# Designing a nanobody against a Nocardioides winged helix-turn-helix protein

Target sequence: MTRKRVSSTSGSTSSTTRRTSSTRVPGAPAKPPVVHRRTPTVEFKPFILLLLQEAGGEREADLLYDELPERMSEQMRPGDHETGPTGELRWRTAARKARKELADEGFVQAPQPGVLELTDRGRALPPVFDV

Starting nanobody: QVQLVESGGGLVQAGGSLRLSCAASGFTGSIVFGWWYRQAPGKEREWVAAIFSDDTIRWYADSVKGRFTISRDNAKNTVYLQMNSLKPEDTAVYYCNVHIEVSARKLRSYWGQGTQVTVSA

A model of the two together, with the target as the first chain:
């Protein structure tokens, strides 16, 4: 025997971490901290809840995800626009993970394929934009 | 305009506790989302904890669950991070981030300057 097996893994390596940072003079607002190359999954969670609240508690999942980059424009990072091993954009993968975490926590559910809905517990949450 | 001031950092022995504060001023209304991040030397900044919907939702990174507690005081526009059972790997600059509604249904994110936490073995 035996054939030695060596697996090469990876169709891609970690993306370049980059965001624009500016040097500030004394007396200006503090420099922003170094941001992650990609937006962490957890940062998508409150925006998914927000968009579901705005839609009256139910929305087609793909339409909701398509709105996230604009609503989260200050959170989005350059690495979010790269593709992962499946060809999906990294931010969209993170959004799907965020939705799954919200479902595991009991705030959202999928009443049918392609639809996201707030659960009773999700609907009991205070609105994000309180007056 | 909006200013965030973190405080409560310092040097502490492993197993000790610190309470970080993030006081926000220069706006009307209240904090919508509150976040804590940390950055150790030579590492990327990592998320630590989040508070959302007053105190209804609190989220934690796995590395701090059971040891850290995020909270807020709306009357003072302040977000807190209670850090218990501190470990040397918790050594980092801790940054507060808040989201505030600046116009109809538009959030803006603001960051503090950071506070150093050093945990000695």
């Amino acid at each position: 025997m035996t054939r030695k097996r060596v697996s090469s893994t990876s169709g891609s390596t970690s993306s370049t971490t980059r965001r624009t940072s500016s040097t500030r003079v004394p007396g200006a607002p503090a420099k922003p901290p170094v941001v992650h190359r990609r937006t962490p999954t957890v940062e998508f969670k409150p925006f998914i809840l927000l968009l579901l609240q705005e839609a009256g508690g139910e929305r087609e999942a793909d339409l909701l995800y398509d709105e996230l980059p604009e609503r989260m424009s200050e959170q989005m990072r350059p690495g979010d626009h790269e593709t992962g091993p499946t060809g999906e954009l990294r931010w969209r993968t993170a959004a799907r993970k965020a939705r799954k975490e919200l479902a595991d926590e009991g705030f959202v559910q999928a009443p049918q394929p392609g639809v996201l809905e707030l659960t009773d517990r999700g609907r009991a949450l205070p609105p994000v934009f309180d007056v | 305009q909006v200013q965030l001031v973190e405080s409560g950092g310092g040097l502490v022995q492993a197993g000790g506790s610190l309470r970080l504060s993030c006081a926000a001023s220069g706006f009307t209304g209240s904090i919508v989302f509150g976040w804590w991040y940390r950055q150790a030397p030579g590492k990327e900044r990592e998320w630590v904890a989040a508070i959302f919907s007053d105190d209804t939702i609190r989220w934690y990174a796995d590395s701090v669950k059971g040891r850290f507690t995020i909270s807020r005081d709306n009357a003072k526009n302040t977000v807190y991070l209670q850090m218990n059972s501190l470990k040397p790997e918790d050594t980092a600059v801790y940054y507060c981030n808040v989201h505030i509604e600046v116009s109809a249904r538009k959030l803006r994110s603001y960051w503090g300057q950071g506070t150093q936490v050093t945990v000695s073995a």

The target was a winged helix-turn-helix domain-containing protein from Nocardioides. The site combined a helical surface, including Val42, Pro46, Phe47 and Leu49, with loop residue Phe107 and the C-terminal tail from Leu125 to Val131. Polar helix residues such as Glu43, Glu54, Arg71, Glu74 and Gln75 also took part.

Numbering is sequential along each chain and follows no antibody scheme. All structures and binding effects here were computed, and experiments would be needed to confirm them. Each mutant was compared with the reference, the best design up to that point.

## 1. I31K

The CDR1 swap I31K was predicted to diminish binding and was dropped. Ile31 had no stable contact, and lysine only grazed the target's tail from Pro126 to Phe129. The binder shifted, its Phe33 leaving target Phe47 and its Thr56 leaving target Leu125, which may explain the cost.

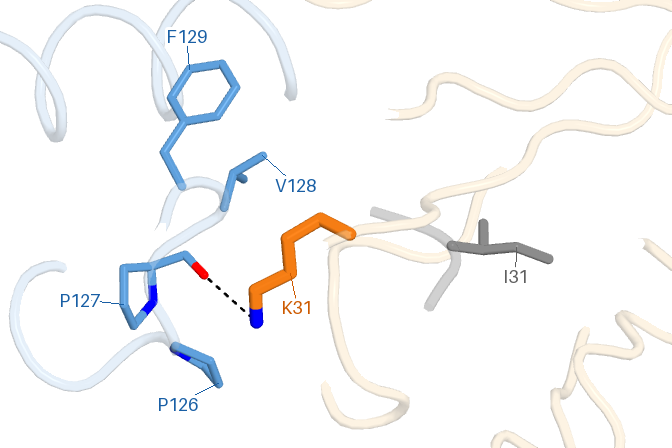
I31K beside target Pro126 to Phe129 (blue), with the old binder laid onto the new pose, the old side chain gray and the new one orange. The close-ups each come from a single predicted structure, whose polar contacts are dashed; only those that persist from model to model count as bonds in the text.

## 2. R105Y

R105Y, in CDR3, left the prediction essentially unchanged and was not kept. Arginine had formed a salt bridge with target Glu54 and a backbone hydrogen bond with target Arg71. Tyrosine gave up both, stayed against target Phe129 and reached Val131, so new packing may have offset the lost polar bonds.

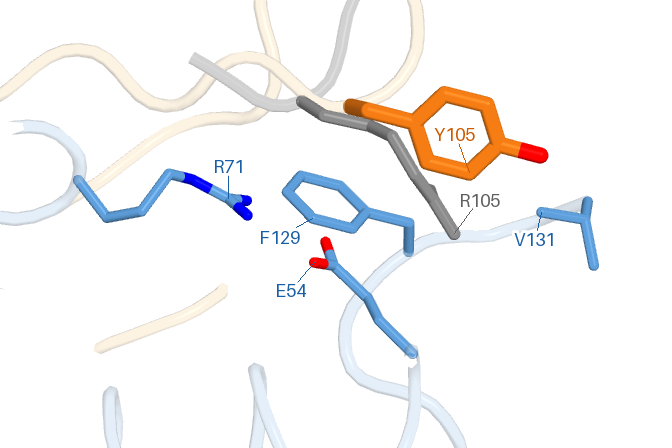
R105Y with target Glu54, Arg71, Phe129 and Val131.

## 3. H99L

The CDR3 mutant H99L came out ahead in the prediction and became the reference. Histidine had hydrogen-bonded to target Gln75. Leucine lay against both Gln75 and target Phe47, whose ring plausibly suited a nonpolar neighbor. The pose also moved, bringing binder Trp59 onto target Leu49 and taking binder Trp35 off target Val42 and Pro46.

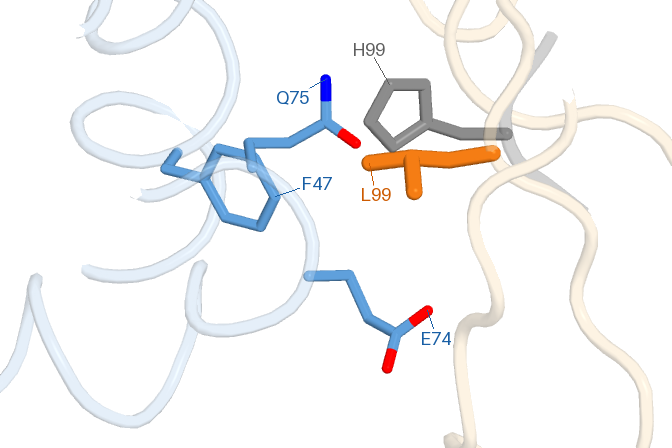
H99L with target Phe47, Glu74 and Gln75.

## 4. L99Y

At the same position, L99Y was inferior by the score, so leucine stayed. Tyrosine still touched target Phe47 and restored the hydrogen bond to Gln75, but contacts elsewhere with target Leu49, Leu125 and Val128 disappeared. Leucine may have seated the binder better than either polar ring.

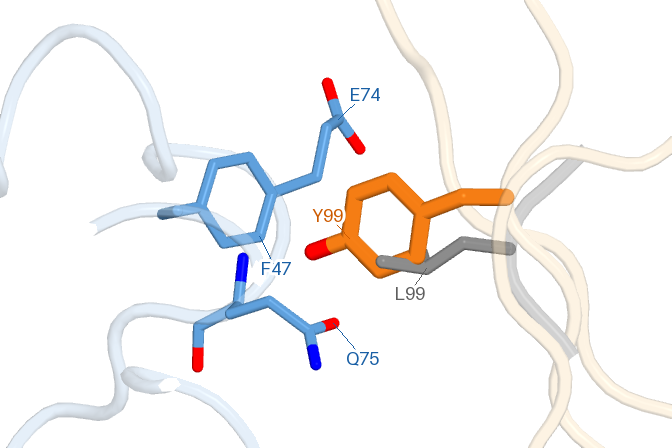
L99Y with target Phe47, Glu74 and Gln75.

## 5. R108K

R108K, in CDR3, was expected to neither help nor hurt, and arginine remained. Its salt bridge to target Glu74 dwindled to a glancing contact with lysine, while the pose shifted and binder Trp35 met target Gln75. That bridge appeared dispensable.

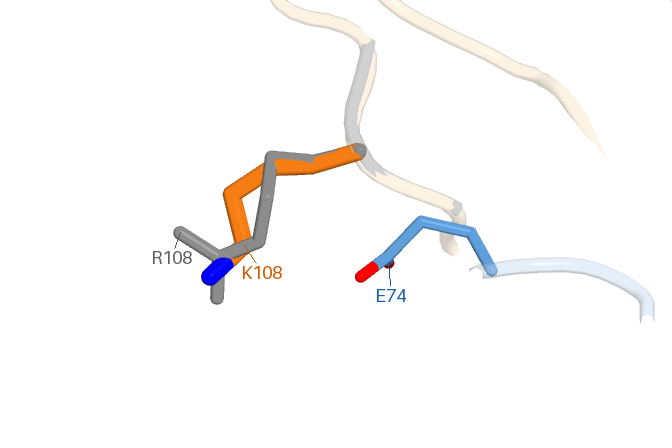
R108K near target Glu74, with the old binder laid onto the new pose.

## 6. I31K, F33I, T56Y and I100L

Together, I31K, F33I, T56Y and I100L were predicted to boost binding, and all four entered the reference. In a shifted pose, CDR1's Lys31 reached target Asp130, and Ile33 exchanged target Phe47 for Phe129 while retaining Pro46 and Val128. In CDR2, Tyr56 rested on target Pro126, which threonine had only brushed, and binder Ser53 gained a hydrogen bond to that proline's backbone.

CDR3 position 100 made no lasting contact before or after. This mutant alone could not assign credit to any one swap.

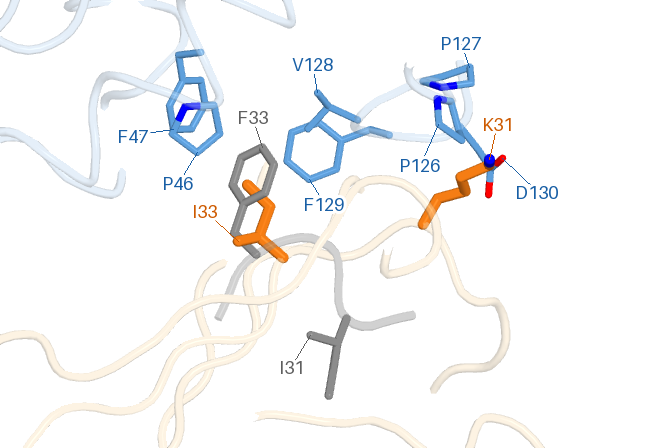
F33I and I31K with target Pro46, Phe47 and Pro126 to Asp130.

## 7. I33F

The reversion I33F was predicted to bind more weakly, so Ile33 was retained. Isoleucine had spanned target Pro46 on the helix and Val128 and Phe129 on the tail. Phenylalanine touched only Phe129 and Asp130, and the displaced CDR2 lost contacts with target Leu49 and Phe107. In this background, the smaller branched side chain seemed to fit better between helix and tail.

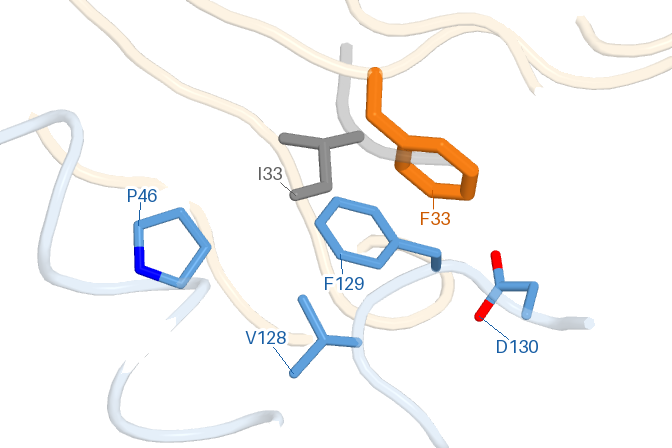
I33F with target Pro46, Val128, Phe129 and Asp130.

## 8. F52G

F52G, in CDR2, came out far behind in the prediction and was discarded. Phe52 had lain against target Pro46, Leu49 and Val128, whereas the glycine mutant could not be placed reliably. Removing the ring probably emptied a central hydrophobic contact and may also have loosened the loop.

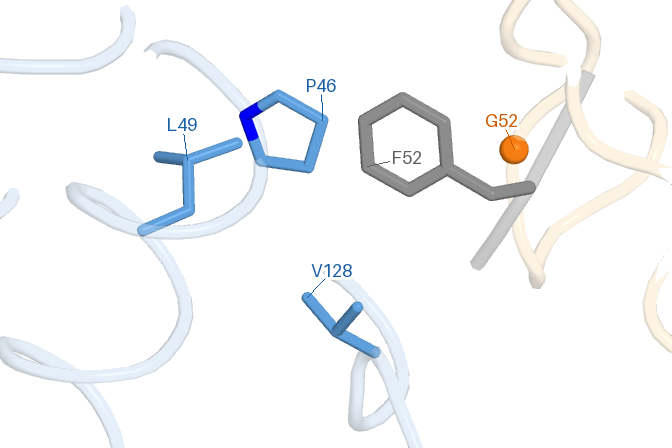
F52G laid onto the earlier design's pose, with target Pro46, Leu49 and Val128.

## 9. K31R

The CDR1 swap K31R was about level by the score, and lysine stayed. Arginine kept the contact with target Asp130 and added Val131 as the pose moved, but its longer reach brought no evident advantage.

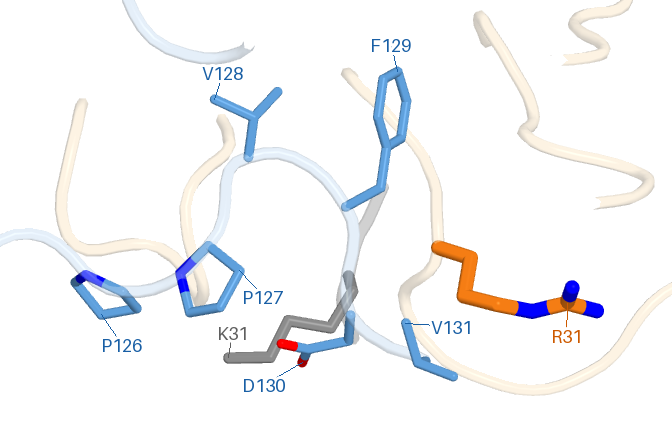
K31R with target Pro126 to Val131.

## 10. R105Q

R105Q was expected to hurt binding and was set aside. Glutamine still lay against target Arg71 and removed the like-charge pairing there, but forfeited the salt bridge to Glu54. Binder Glu101 also left target Phe129. Unlike tyrosine earlier, glutamine made no tail contacts of its own, so the lost bridge may have gone uncompensated.

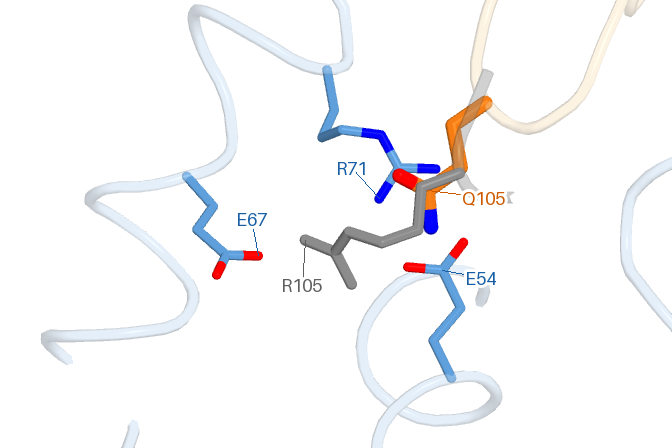
R105Q with target Glu54, Glu67 and Arg71.

## 11. K31R, R105L, L107R and S109I

Combining K31R, R105L, L107R and S109I was predicted to diminish binding, and none was carried forward. As the pose shifted, Arg31 formed a salt bridge with target Asp130, and Ile109 lay against target Glu74 and Gln75 without serine's backbone hydrogen bond. Leu105 lost the bridge to target Glu54, while Arg107 gave up target Phe47 and brought positive charge near Arg71. These last two changes were plausible costs, though neither was tested alone.

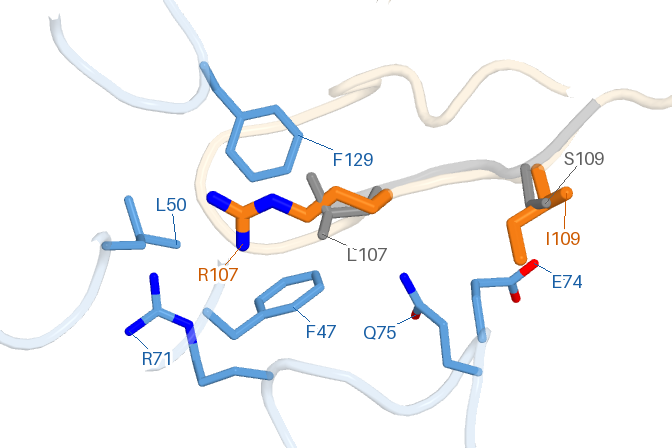
L107R and S109I with target Phe47, Arg71, Glu74, Gln75 and Phe129.

## 12. I57Y

With I57Y in CDR2, the nanobody was predicted to bind much more weakly, so isoleucine stayed. It had nestled against target Phe107 and Leu125. Tyrosine kept Phe107 but left Leu125, hydrogen-bonding to target Lys45 and Glu105. The pose shifted, and binder Arg105 lost its bridge to target Glu54. The new polar bonds apparently could not repay the disruption from a bulkier residue.

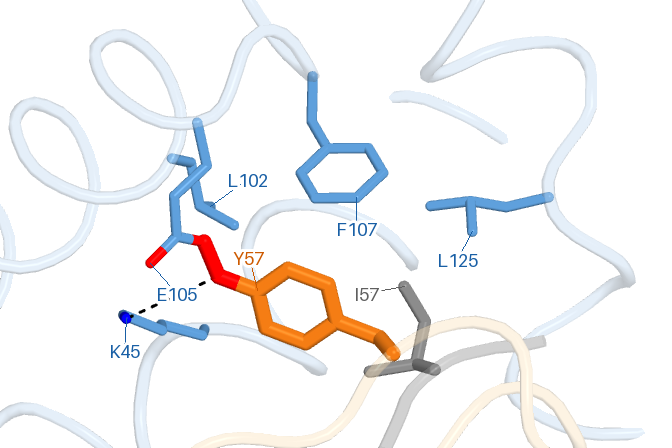
I57Y with target Lys45, Glu105, Phe107 and Leu125.

## 13. S53R

S53R, also in CDR2, came out behind in the prediction and was rejected. Serine's hydrogen bond to the backbone of target Pro126 gave way to one with the Pro127 backbone, plus a salt bridge to Asp130. However, binder Ile33 lost target Val128, and binder Trp35 lost target Val42 and Pro46. Accommodating arginine seemingly cost more in packing than it returned.

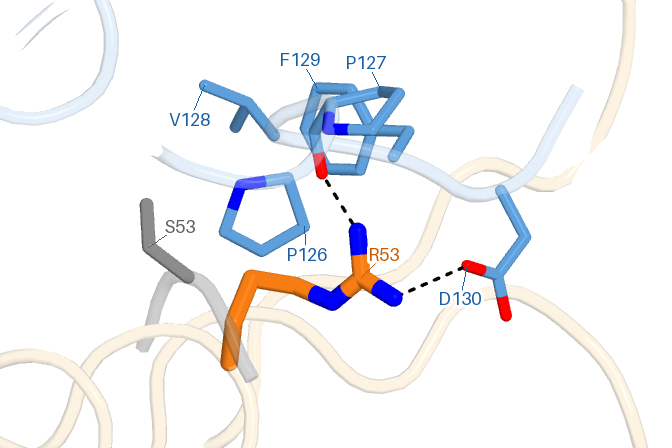
S53R with target Pro126 to Asp130, the old binder laid onto the new pose.

## 14. L107V

The CDR3 mutant L107V was superior by the score and became the reference. Leucine had touched target Phe47 and Phe129. The shorter valine kept only Phe129, while the binder's framework residue Asn74 gained target Val131. These contacts did not clearly explain the improvement.

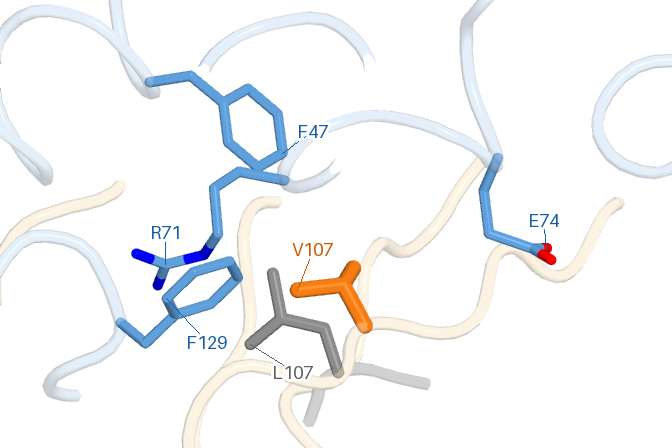
L107V with target Phe47, Arg71, Glu74 and Phe129.

## 15. F52W

F52W was expected to hurt binding greatly, and phenylalanine was kept. Tryptophan held target Leu49 and Val128, added Leu125 and hydrogen-bonded to the Val128 backbone, but left Pro46. Binder Ser53 lost its hydrogen bonds to the tail's backbone, and binder Ile33 lost target Val128. The larger ring probably pushed the binder out of register with the tail.

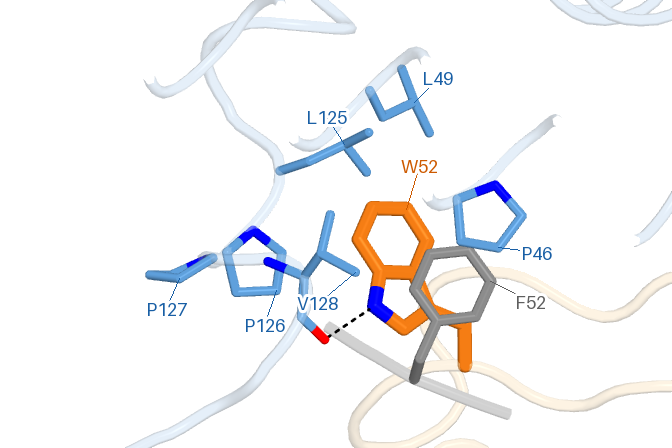
F52W with target Pro46, Leu49 and Leu125 to Val128.

## The final design and what the target wants

The best design was mutant 14, carrying I31K, F33I, T56Y, H99L, I100L and L107V. It came out far ahead of the start in the prediction, with a confidently modelled interface.

Final sequence: QVQLVESGGGLVQAGGSLRLSCAASGFTGSKVIGWWYRQAPGKEREWVAAIFSDDYIRWYADSVKGRFTISRDNAKNTVYLQMNSLKPEDTAVYYCNVLLEVSARKVRSYWGQGTQVTVSA

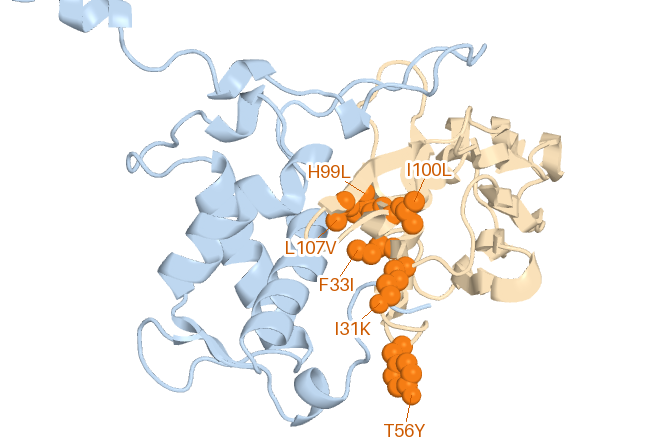
The final complex, with the target pale blue, the binder pale orange and side chains that differ from the start as orange spheres.

The predictions favored closely sized hydrophobic side chains across the target's helices and tail. Binder Phe52 and Ile33 shared target Pro46 and Val128, Ile57 covered target Phe107 and Leu125, Leu99 met target Phe47, and Val107 met target Phe129. Binder Trp35, Trp47 and Trp59 also lined the helical surface but were never varied.

Around this core, the predictions favored a small serine at binder position 53, bonded to the tail's backbone, and arginine at 105 facing target Glu54, although tyrosine did as well there in the starting design. Lysine and arginine were interchangeable at binder positions 31 and 108, but Lys31 had hurt when introduced alone.

The predictions disfavored glycine or tryptophan at binder position 52, tyrosine at 57 or 99, arginine at 53, glutamine at 105 and a return to phenylalanine at 33. Extra hydrogen bonds and salt bridges were repeatedly a poor trade when they came with disturbed hydrophobic packing.